Designing a minibinder against a Conchiformibius periplasmic heavy metal sensor

A helical phenylalanine, with tyrosines for neighbours, marked the binding site on the periplasmic heavy metal sensor from Conchiformibius. A 93-residue minibinder was mutated against this site, and each mutant was compared with the working design, the best one so far. All structures and binding effects described here were predicted by computation, and none was measured.

Target sequence: MFQFVKFGAGWVLAACCAAWTAPATAFDIRPNCDIRTLGLSSSQHDKLHQRRQQYKDQLRQIQTQARQSKDTPLRQLLQKSAFDRSQALRIAQERYADDIQMTVAELNFYHDLFQMLDKSQQETWLAKCTRDFSARETTG

Starting binder: SLLALIDAIIRELERLGSDPARDAVRRIRRARDAARRDGGPPADLGRRVLDALDNLVIDSDDDDIPHFFGYIYIQRVFRQYVRRNFFLYDALQ

Computed backbone of the complex, before any changes:
Amino acid sequence: MFQFVKFGAGWVLAACCAAWTAPATAFDIRPNCDIRTLGLSSSQHDKLHQRRQQYKDQLRQIQTQARQSKDTPLRQLLQKSAFDRSQALRIAQERYADDIQMTVAELNFYHDLFQMLDKSQQETWLAKCTRDFSARETTG
Amino acid sequence: SLLALIDAIIRELERLGSDPARDAVRRIRRARDAARRDGGPPADLGRRVLDALDNLVIDSDDDDIPHFFGYIYIQRVFRQYVRRNFFLYDALQ
């Protein structure tokens, strides 16, 4: 690795990245990405209500499953003299299964909202929301 | 830190200004103040705050639709922090 001229940009970028290491509050579904600002028709409002209820029902189901989840014991993994990769995988899957399901439900919700929009509304919504992603890419 | 994130979450909920968001703020402050007073594992505080945010999303009614996207954002940010940072603590319980 060489040099401050070449990697002086590296520590400047690290300083810029440190300015961004404030809590990752930085997406994506804040009120500015709210589809209601697109002038929804009465039919589109009805679909929003329906899809919001579907999303809430999916979250309730996931919450109920979380209360019934199994625990593969981490202590037993750590006490084995050799690393048991299959047990480690099960521990990770059990930890993040609900988070994955909640993410899929959220994506399903936003996909369904996007699909009920006409082309002009879709373009406007994407431009509002992707502006933050484009800024993050250019700054860092 | 967890406390700095909780304070940021409180500020964002107060910016929404809905009655359910204000109720969530009261519950979150009680959990934070109890943890300061009684001590205890930070992961337990994180879980109690996350429960309040999950309920804010799940139990919202049709009058909350104007704020619902804000609830999802706030809950997801906090959940990602807690799930990542307290994995080992939770797994060893």
């Amino acid at each position: 690795m060489f040099q401050f001229v070449k990697f002086g940009a590296g520590w400047v970028l690290a300083a810029c990245c440190a300015a961004w290491t404030a809590p990752a509050t930085a997406f994506d579904i804040r009120p500015n990405c709210d589809i209601r600002t697109l002038g929804l028709s009465s039919s589109q409002h009805d679909k929003l209500h329906q899809r919001r209820q579907q999303y809430k029902d999916q979250l309730r189901q996931i919450q109920t499953q979380a209360r019934q989840s199994k625990d593969t014991p981490l202590r037993q993994l750590l006490q084995k003299s050799a690393f048991d990769r299959s047990q480690a995988l099960r521990i990770a899957q059990e930890r993040y299964a609900d988070d994955i399901q909640m993410t899929v439900a959220e994506l399903n919700f936003y996909h369904d909202l996007f699909q009920m929009l006409d082309k002009s509304q879709q373009e406007t919504w994407l431009a509002k929301c992707t502006r933050d992603f484009s800024a993050r890419e250019t700054t860092g | 830190s967890l406390l700095a994130l909780i304070d940021a979450i409180i500020r964002e909920l107060e910016r929404l200004g809905s009655d359910p968001a204000r109720d969530a703020v009261r519950r979150i402050r009680r959990a934070r103040d109890a943890a300061r007073r009684d001590g205890g594992p930070p992961a337990d505080l994180g879980r109690r705050v996350l429960d309040a945010l999950d309920n804010l999303v799940i139990d919202s009614d049709d009058d909350d639709i104007p704020h619902f996207f804000g609830y999802i954002y706030i809950q997801r940010v906090f959940r990602q922090y807690v799930r990542r940072n307290f994995f080992l603590y939770d797994a060893l319980q």

At the start, the binder's fourth helix laid F68, F69 and I72 around target F109, while its R76, R79 and R83 paired with target E106 and D99. The loop before that helix met target R52, and the tail after it reached target L74 and R95. All mutations below were in the binder.

Against the target, the G70Y+A91L form was predicted to perform better than the starting binder. In the fourth helix, G70 had made no lasting contact, whereas tyrosine lay against target R30. In the tail, leucine kept alanine's contact with target L74 and also reached target I91 and R95. Both larger side chains plausibly buried more surface, though neither was tested alone. This became the working design.

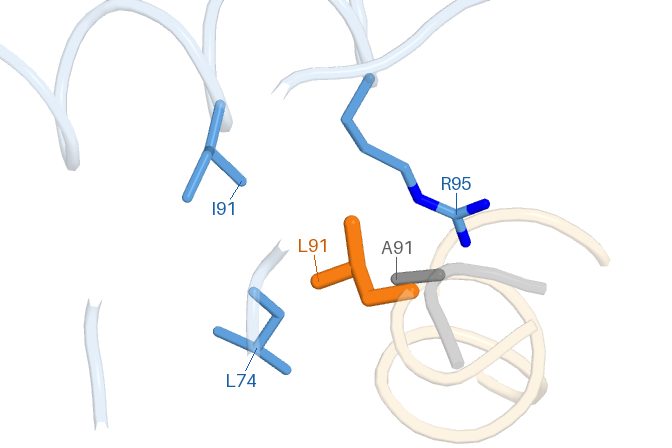
A91L beside target L74, I91 and R95, with the old side chain gray, the new one orange and target residues blue. Each close-up shows one of several predicted models, with close polar atoms joined by dashes; a bond that most other predictions lack is treated as absent in the text.

The modelled interaction between the target and the I65L+F69L+F87Q variant suffered. Binder F69 had touched target C33, I35, F109, Y110 and L113, but leucine held only F109 and Y110, suggesting a poorly filled hydrophobic pocket. Loop residue 65 traded target R36 and R52 for L113, and tail residue 87 replaced packing on target R95 and Y96 with hydrogen bonds. The binder also shifted, and the mutant was dropped.

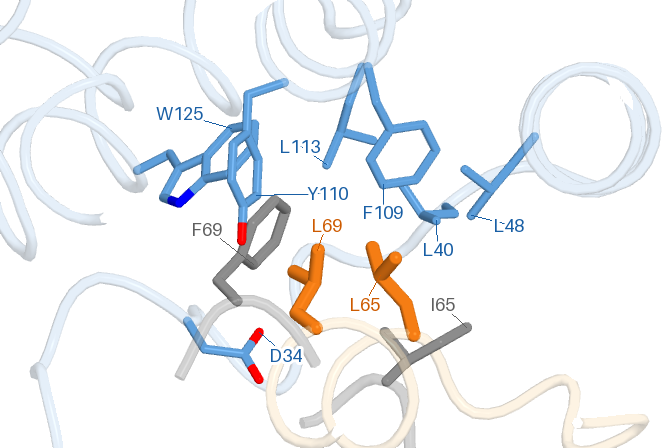
F69L and I65L near target L48, F109, Y110 and L113.

The E12M+S60D+I72A variant was expected to bind far worse and was discarded. Previously, first-helix E12 had rested on target F27, loop S60 had hydrogen-bonded to target R52 and K56, and I72 had covered target Y55 and F109. Alanine may have left a gap beside those rings, but the mutant could not be placed reliably enough to tell.

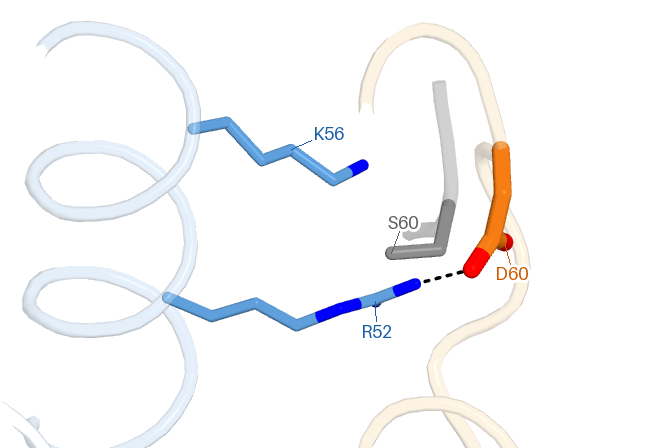
S60D beside target R52 and K56.

The prediction for V57I+F69T+Q75Y was strongly affinity-reducing. Small, polar threonine at 69 retained only target Y110. Third-helix residue 57 still only grazed target Y55, K56 and L59, and fourth-helix residue 75 stayed marginal near target M102. An emptied pocket was therefore the likeliest cause, and the working design stood.

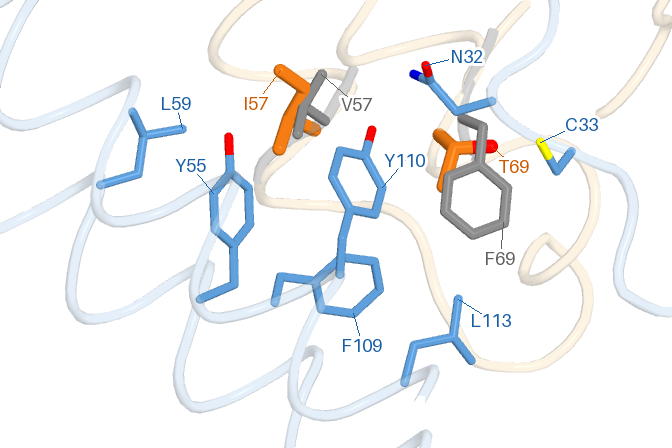
F69T and V57I with target Y55, L59, F109, Y110 and L113.

Against the target, the A8S+L50E+F68Y form was computed to outperform the working design. First-helix S8 picked up target F27, and Y68 stayed on target R52, Y55 and F109 while leaving K56. Third-helix E50 came near the like charge of target D98, ordinarily a cost, but binder R79 gained a salt bridge to that same aspartate. No single mutation could be credited, and all three were carried forward.

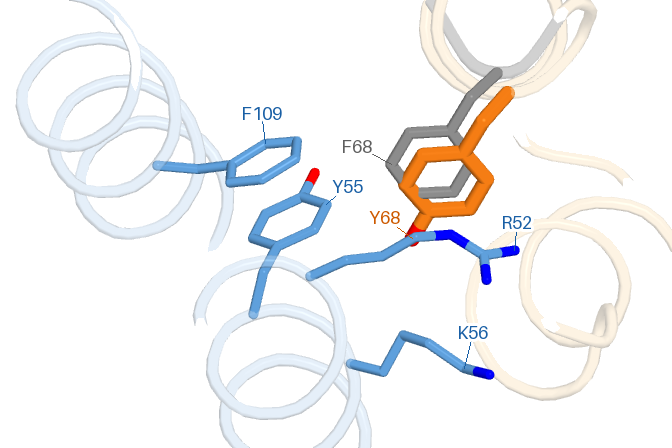
F68Y among target R52, Y55, K56 and F109.

The predicted interaction with the D62Q+I74W+R84V variant suffered greatly. Loop D62 had formed a salt bridge with target R52 and hydrogen bonds with target H49 and Q53, while fourth-helix I74 and R84 had touched target F27 and W20, respectively. Lost charge or tryptophan's bulk might have been responsible, but no dependable complex emerged, and the mutant was set aside.

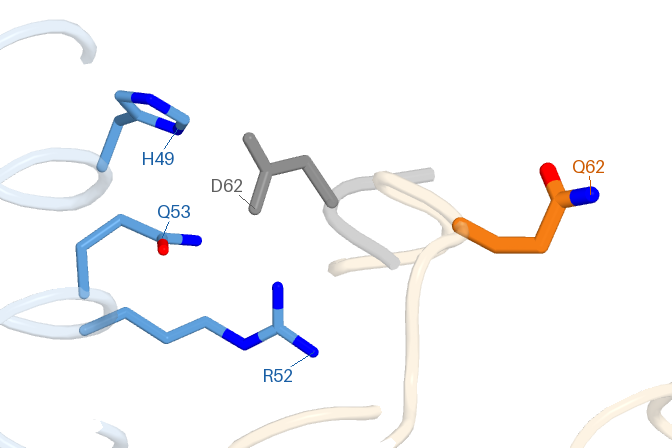
D62Q laid onto the earlier design's pose, near target H49, R52 and Q53.

The D51W+D59W+F87E variant was predicted to bind worse and was not kept. In the third helix, W51 gained packing on target Q63 and R67, while W59 merely lay against target R60, where aspartate had made a salt bridge. Tail residue 87 lost target L74 and R95. The added aromatic surface apparently did not repay the combined changes.

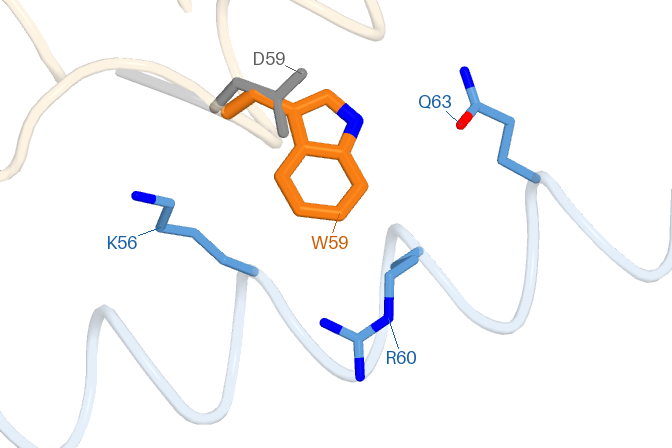
D59W near target K56, R60 and Q63.

The computed effect of P66H+F69H+Y73F was sharply affinity-reducing. Loop P66 had rested on target R36, and fourth-helix Y73 had touched target F27 and P31 and hydrogen-bonded to the backbone of target A26. Phenylalanine lacked tyrosine's hydroxyl, and histidine at 69 offered the hydrophobic pocket a smaller, more polar ring. Without a trustworthy pose, these explanations remained guesses. Nothing was carried forward.

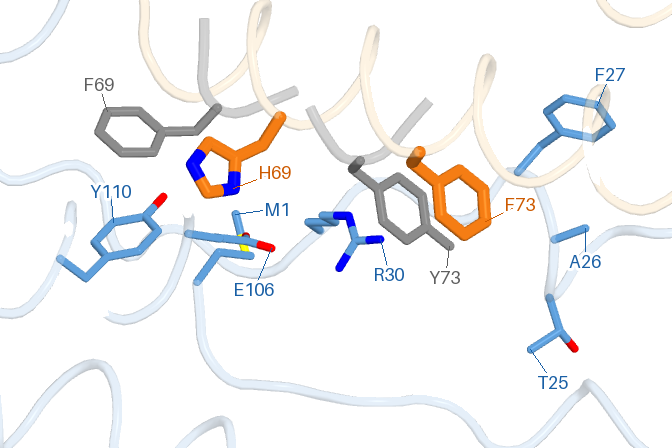
F69H and Y73F with target A26, F27, R30, E106 and Y110.

Against the target, the L5F+I65E form was modelled on a par with the working design, which stayed. First-helix residue 5 touched target P23 either way. Residue 65 gave up packing on target R36, L48 and R52 for a backbone hydrogen bond to R36, and binder D63 gained hydrogen bonds to target R36 and H49. Polar gains seemed to balance the losses.

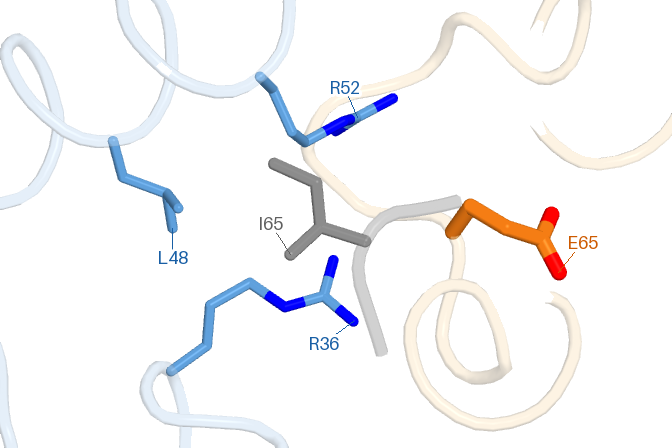
I65E beside target R36, L48 and R52.

The predicted interaction with the L5F+D54V variant was essentially unaffected. Here binder F5 extended from target P23 to A26 and F27, and third-helix V54 settled on target M102, which aspartate had only brushed. Loss of the salt bridge between binder D59 and target R60 may have offset this packing. Neither mutation was adopted.

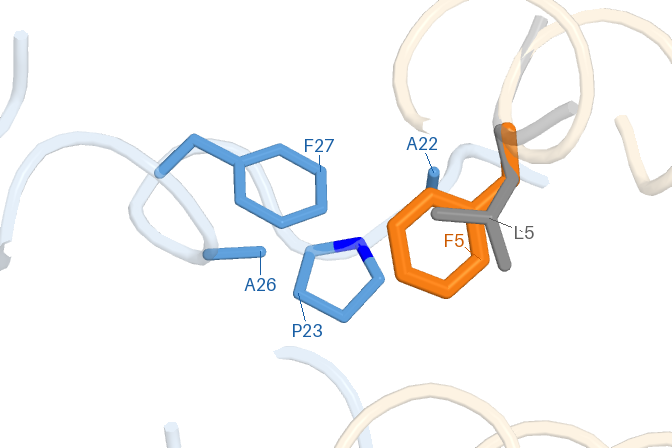
L5F with target A22, P23, A26 and F27.

The F69M+R83F+D90S variant was computed to bind far worse and was rejected. Flexible methionine at 69 held only target Y110. Phenylalanine at 83 forfeited arginine's salt bridges to target D98 and D99, and tail S90 offered target R95 a hydrogen bond in place of a salt bridge. The binder shifted, and both lost packing and lost charge pairs probably contributed.

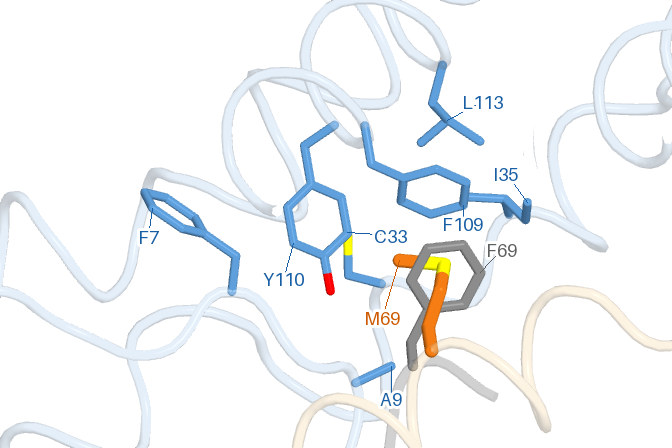
F69M near target C33, I35, F109, Y110 and L113.

The prediction for R15Y+S60W+R84L was strongly affinity-reducing. First-helix residue 15 let go of target R30, and residue 84 of target W20. Tryptophan at 60 kept a backbone hydrogen bond to target K56 but lost serine's bonds to target R52. The loop may have lacked room for so large a ring, although movement of the binder blurred the cause. The working design remained.

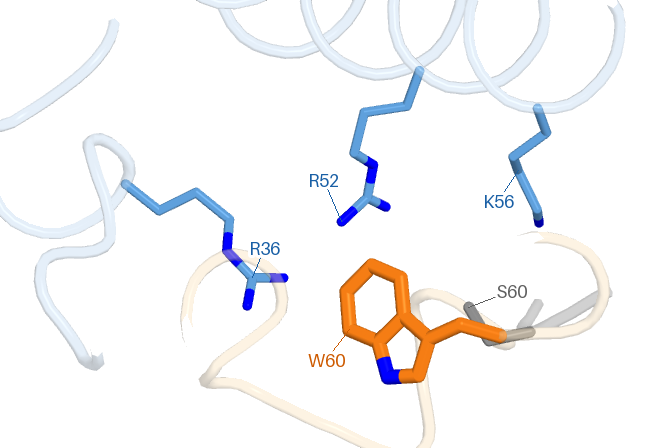
S60W near target R36, R52 and K56.

Against the target, the V77I+F86W+Q93N form was expected to perform about as well as the working design, and did not replace it. Fourth-helix residue 77 exchanged target F27 for A26, and terminal residue 93 remained out of steady contact. In the tail, W86 lay on target I91 and R95, where phenylalanine had only skimmed R95, yet this extra contact brought no evident net benefit.

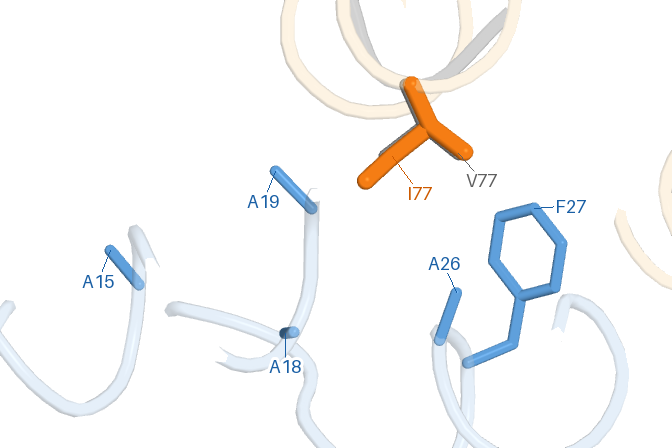
V77I with target A26 and F27.

The modelled interaction with the Y68F+R79I+F86Y variant suffered badly, and the mutant was dropped. Binder F68 retained target R52, Y55 and F109 and regained K56, while residue 86 still hardly reached target R95. Isoleucine at 79, however, lost the salt bridges to target D98 and D99 and most contact with M102. That missing positive charge was the most plausible cause, though it was not isolated.

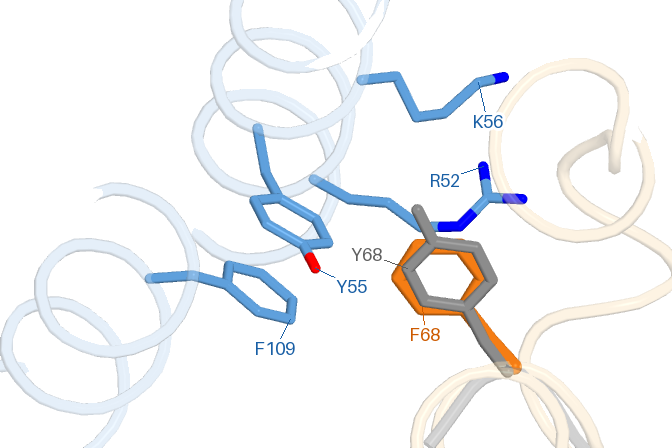
Y68F among target R52, Y55, K56 and F109.

The D51E+Y68V+F69S variant was predicted to bind far worse and was discarded. Binder D51 had scarcely met target R67, whereas Y68 and F69 had both pressed against target F109 and its neighbours. Removing both rings presumably dismantled the hydrophobic centre, but no reliable arrangement was found to confirm it.

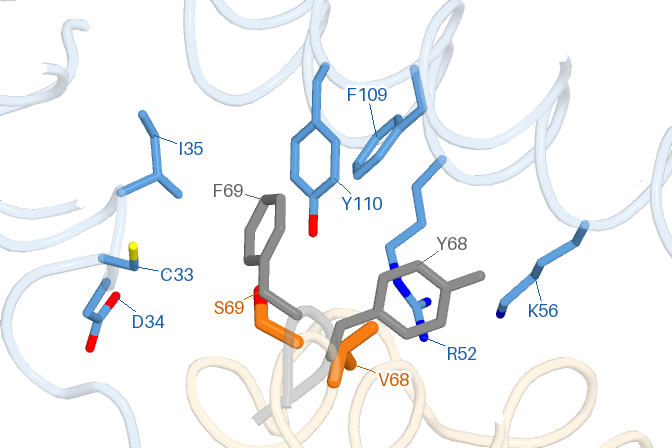
F69S and Y68V with target C33, I35, R52, F109 and Y110.

The computed effect of D54V+Q75E was affinity-reducing, so the working design stood. Binder V54 now leaned on target Q63, and residue 75 remained at the fringe of target M102. Elsewhere, binder D59 lost its salt bridge to target R60, and S60 a hydrogen bond to target R52. Since D54V had been tolerated alongside L5F, suspicion fell on the new glutamate, but its own contacts did not explain the result.

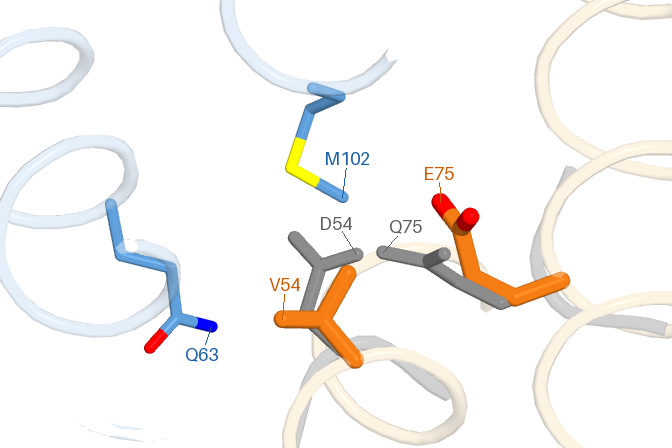
D54V and Q75E beside target Q63 and M102.

Against the target, the D54V+I65E+F87H form was predicted to perform better than the working design, and replaced it. Binder V54 packed against target M102, E65 exchanged isoleucine's packing for a backbone hydrogen bond to target R36, and H87 left target L74 and barely reached R95. The binder repositioned, moving its I9 and E12 from target F27 to W20. Neither D54V nor I65E had featured in an earlier improvement, so the gain may have come from F87H or from the combination and its new pose.

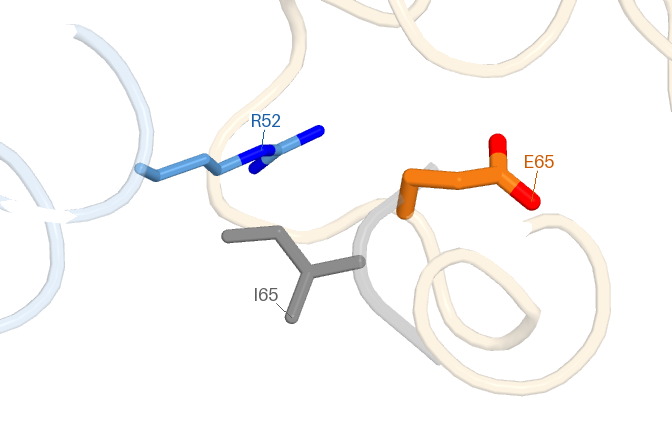
I65E near target R52, with the old binder laid onto the new pose.

This was the best design overall, carrying A8S+L50E+D54V+I65E+F68Y+G70Y+F87H+A91L. It was predicted to bind far better than the start, with a confidently modelled interface.

Final binder: SLLALIDSIIRELERLGSDPARDAVRRIRRARDAARRDGGPPADLGRRVEDALVNLVIDSDDDDEPHYFYYIYIQRVFRQYVRRNFHLYDLLQ

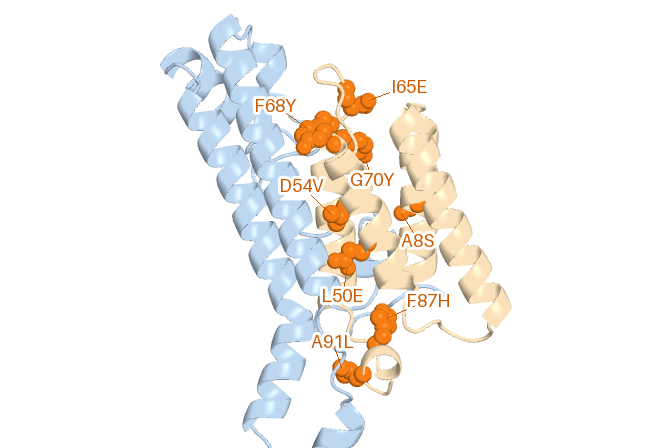
The whole final complex, with the target pale blue, the binder pale orange and side chains that differ from the start as orange spheres.

Taken together, the predictions favored a hydrophobic centre on the binder's fourth helix: an aromatic ring at 68, phenylalanine at 69 and isoleucine at 72, covering target Y55, F109, Y110 and L113. Beside it they favored arginines at 79 and 83 facing target D98 and D99, with the never-mutated R76 pairing with target E106. The preferred loop had a small serine at 60 and acidic residues near target R52 and K56, while the tail placed D90 by target R95 and L91 on target L74. Tyrosine at 70 accompanied a gain, and binder positions 54, 65 and 87 accepted change in some combinations.

The predictions argued against replacing binder F69, since every mutant with leucine, threonine, histidine, methionine or serine there fared worse. They also disfavored mutants that shrank 68 or 72, enlarged 60, or removed the charge at 62, 79 or 83. Because mutations always came in groups, these preferences remained inferences, best supported for phenylalanine at 69.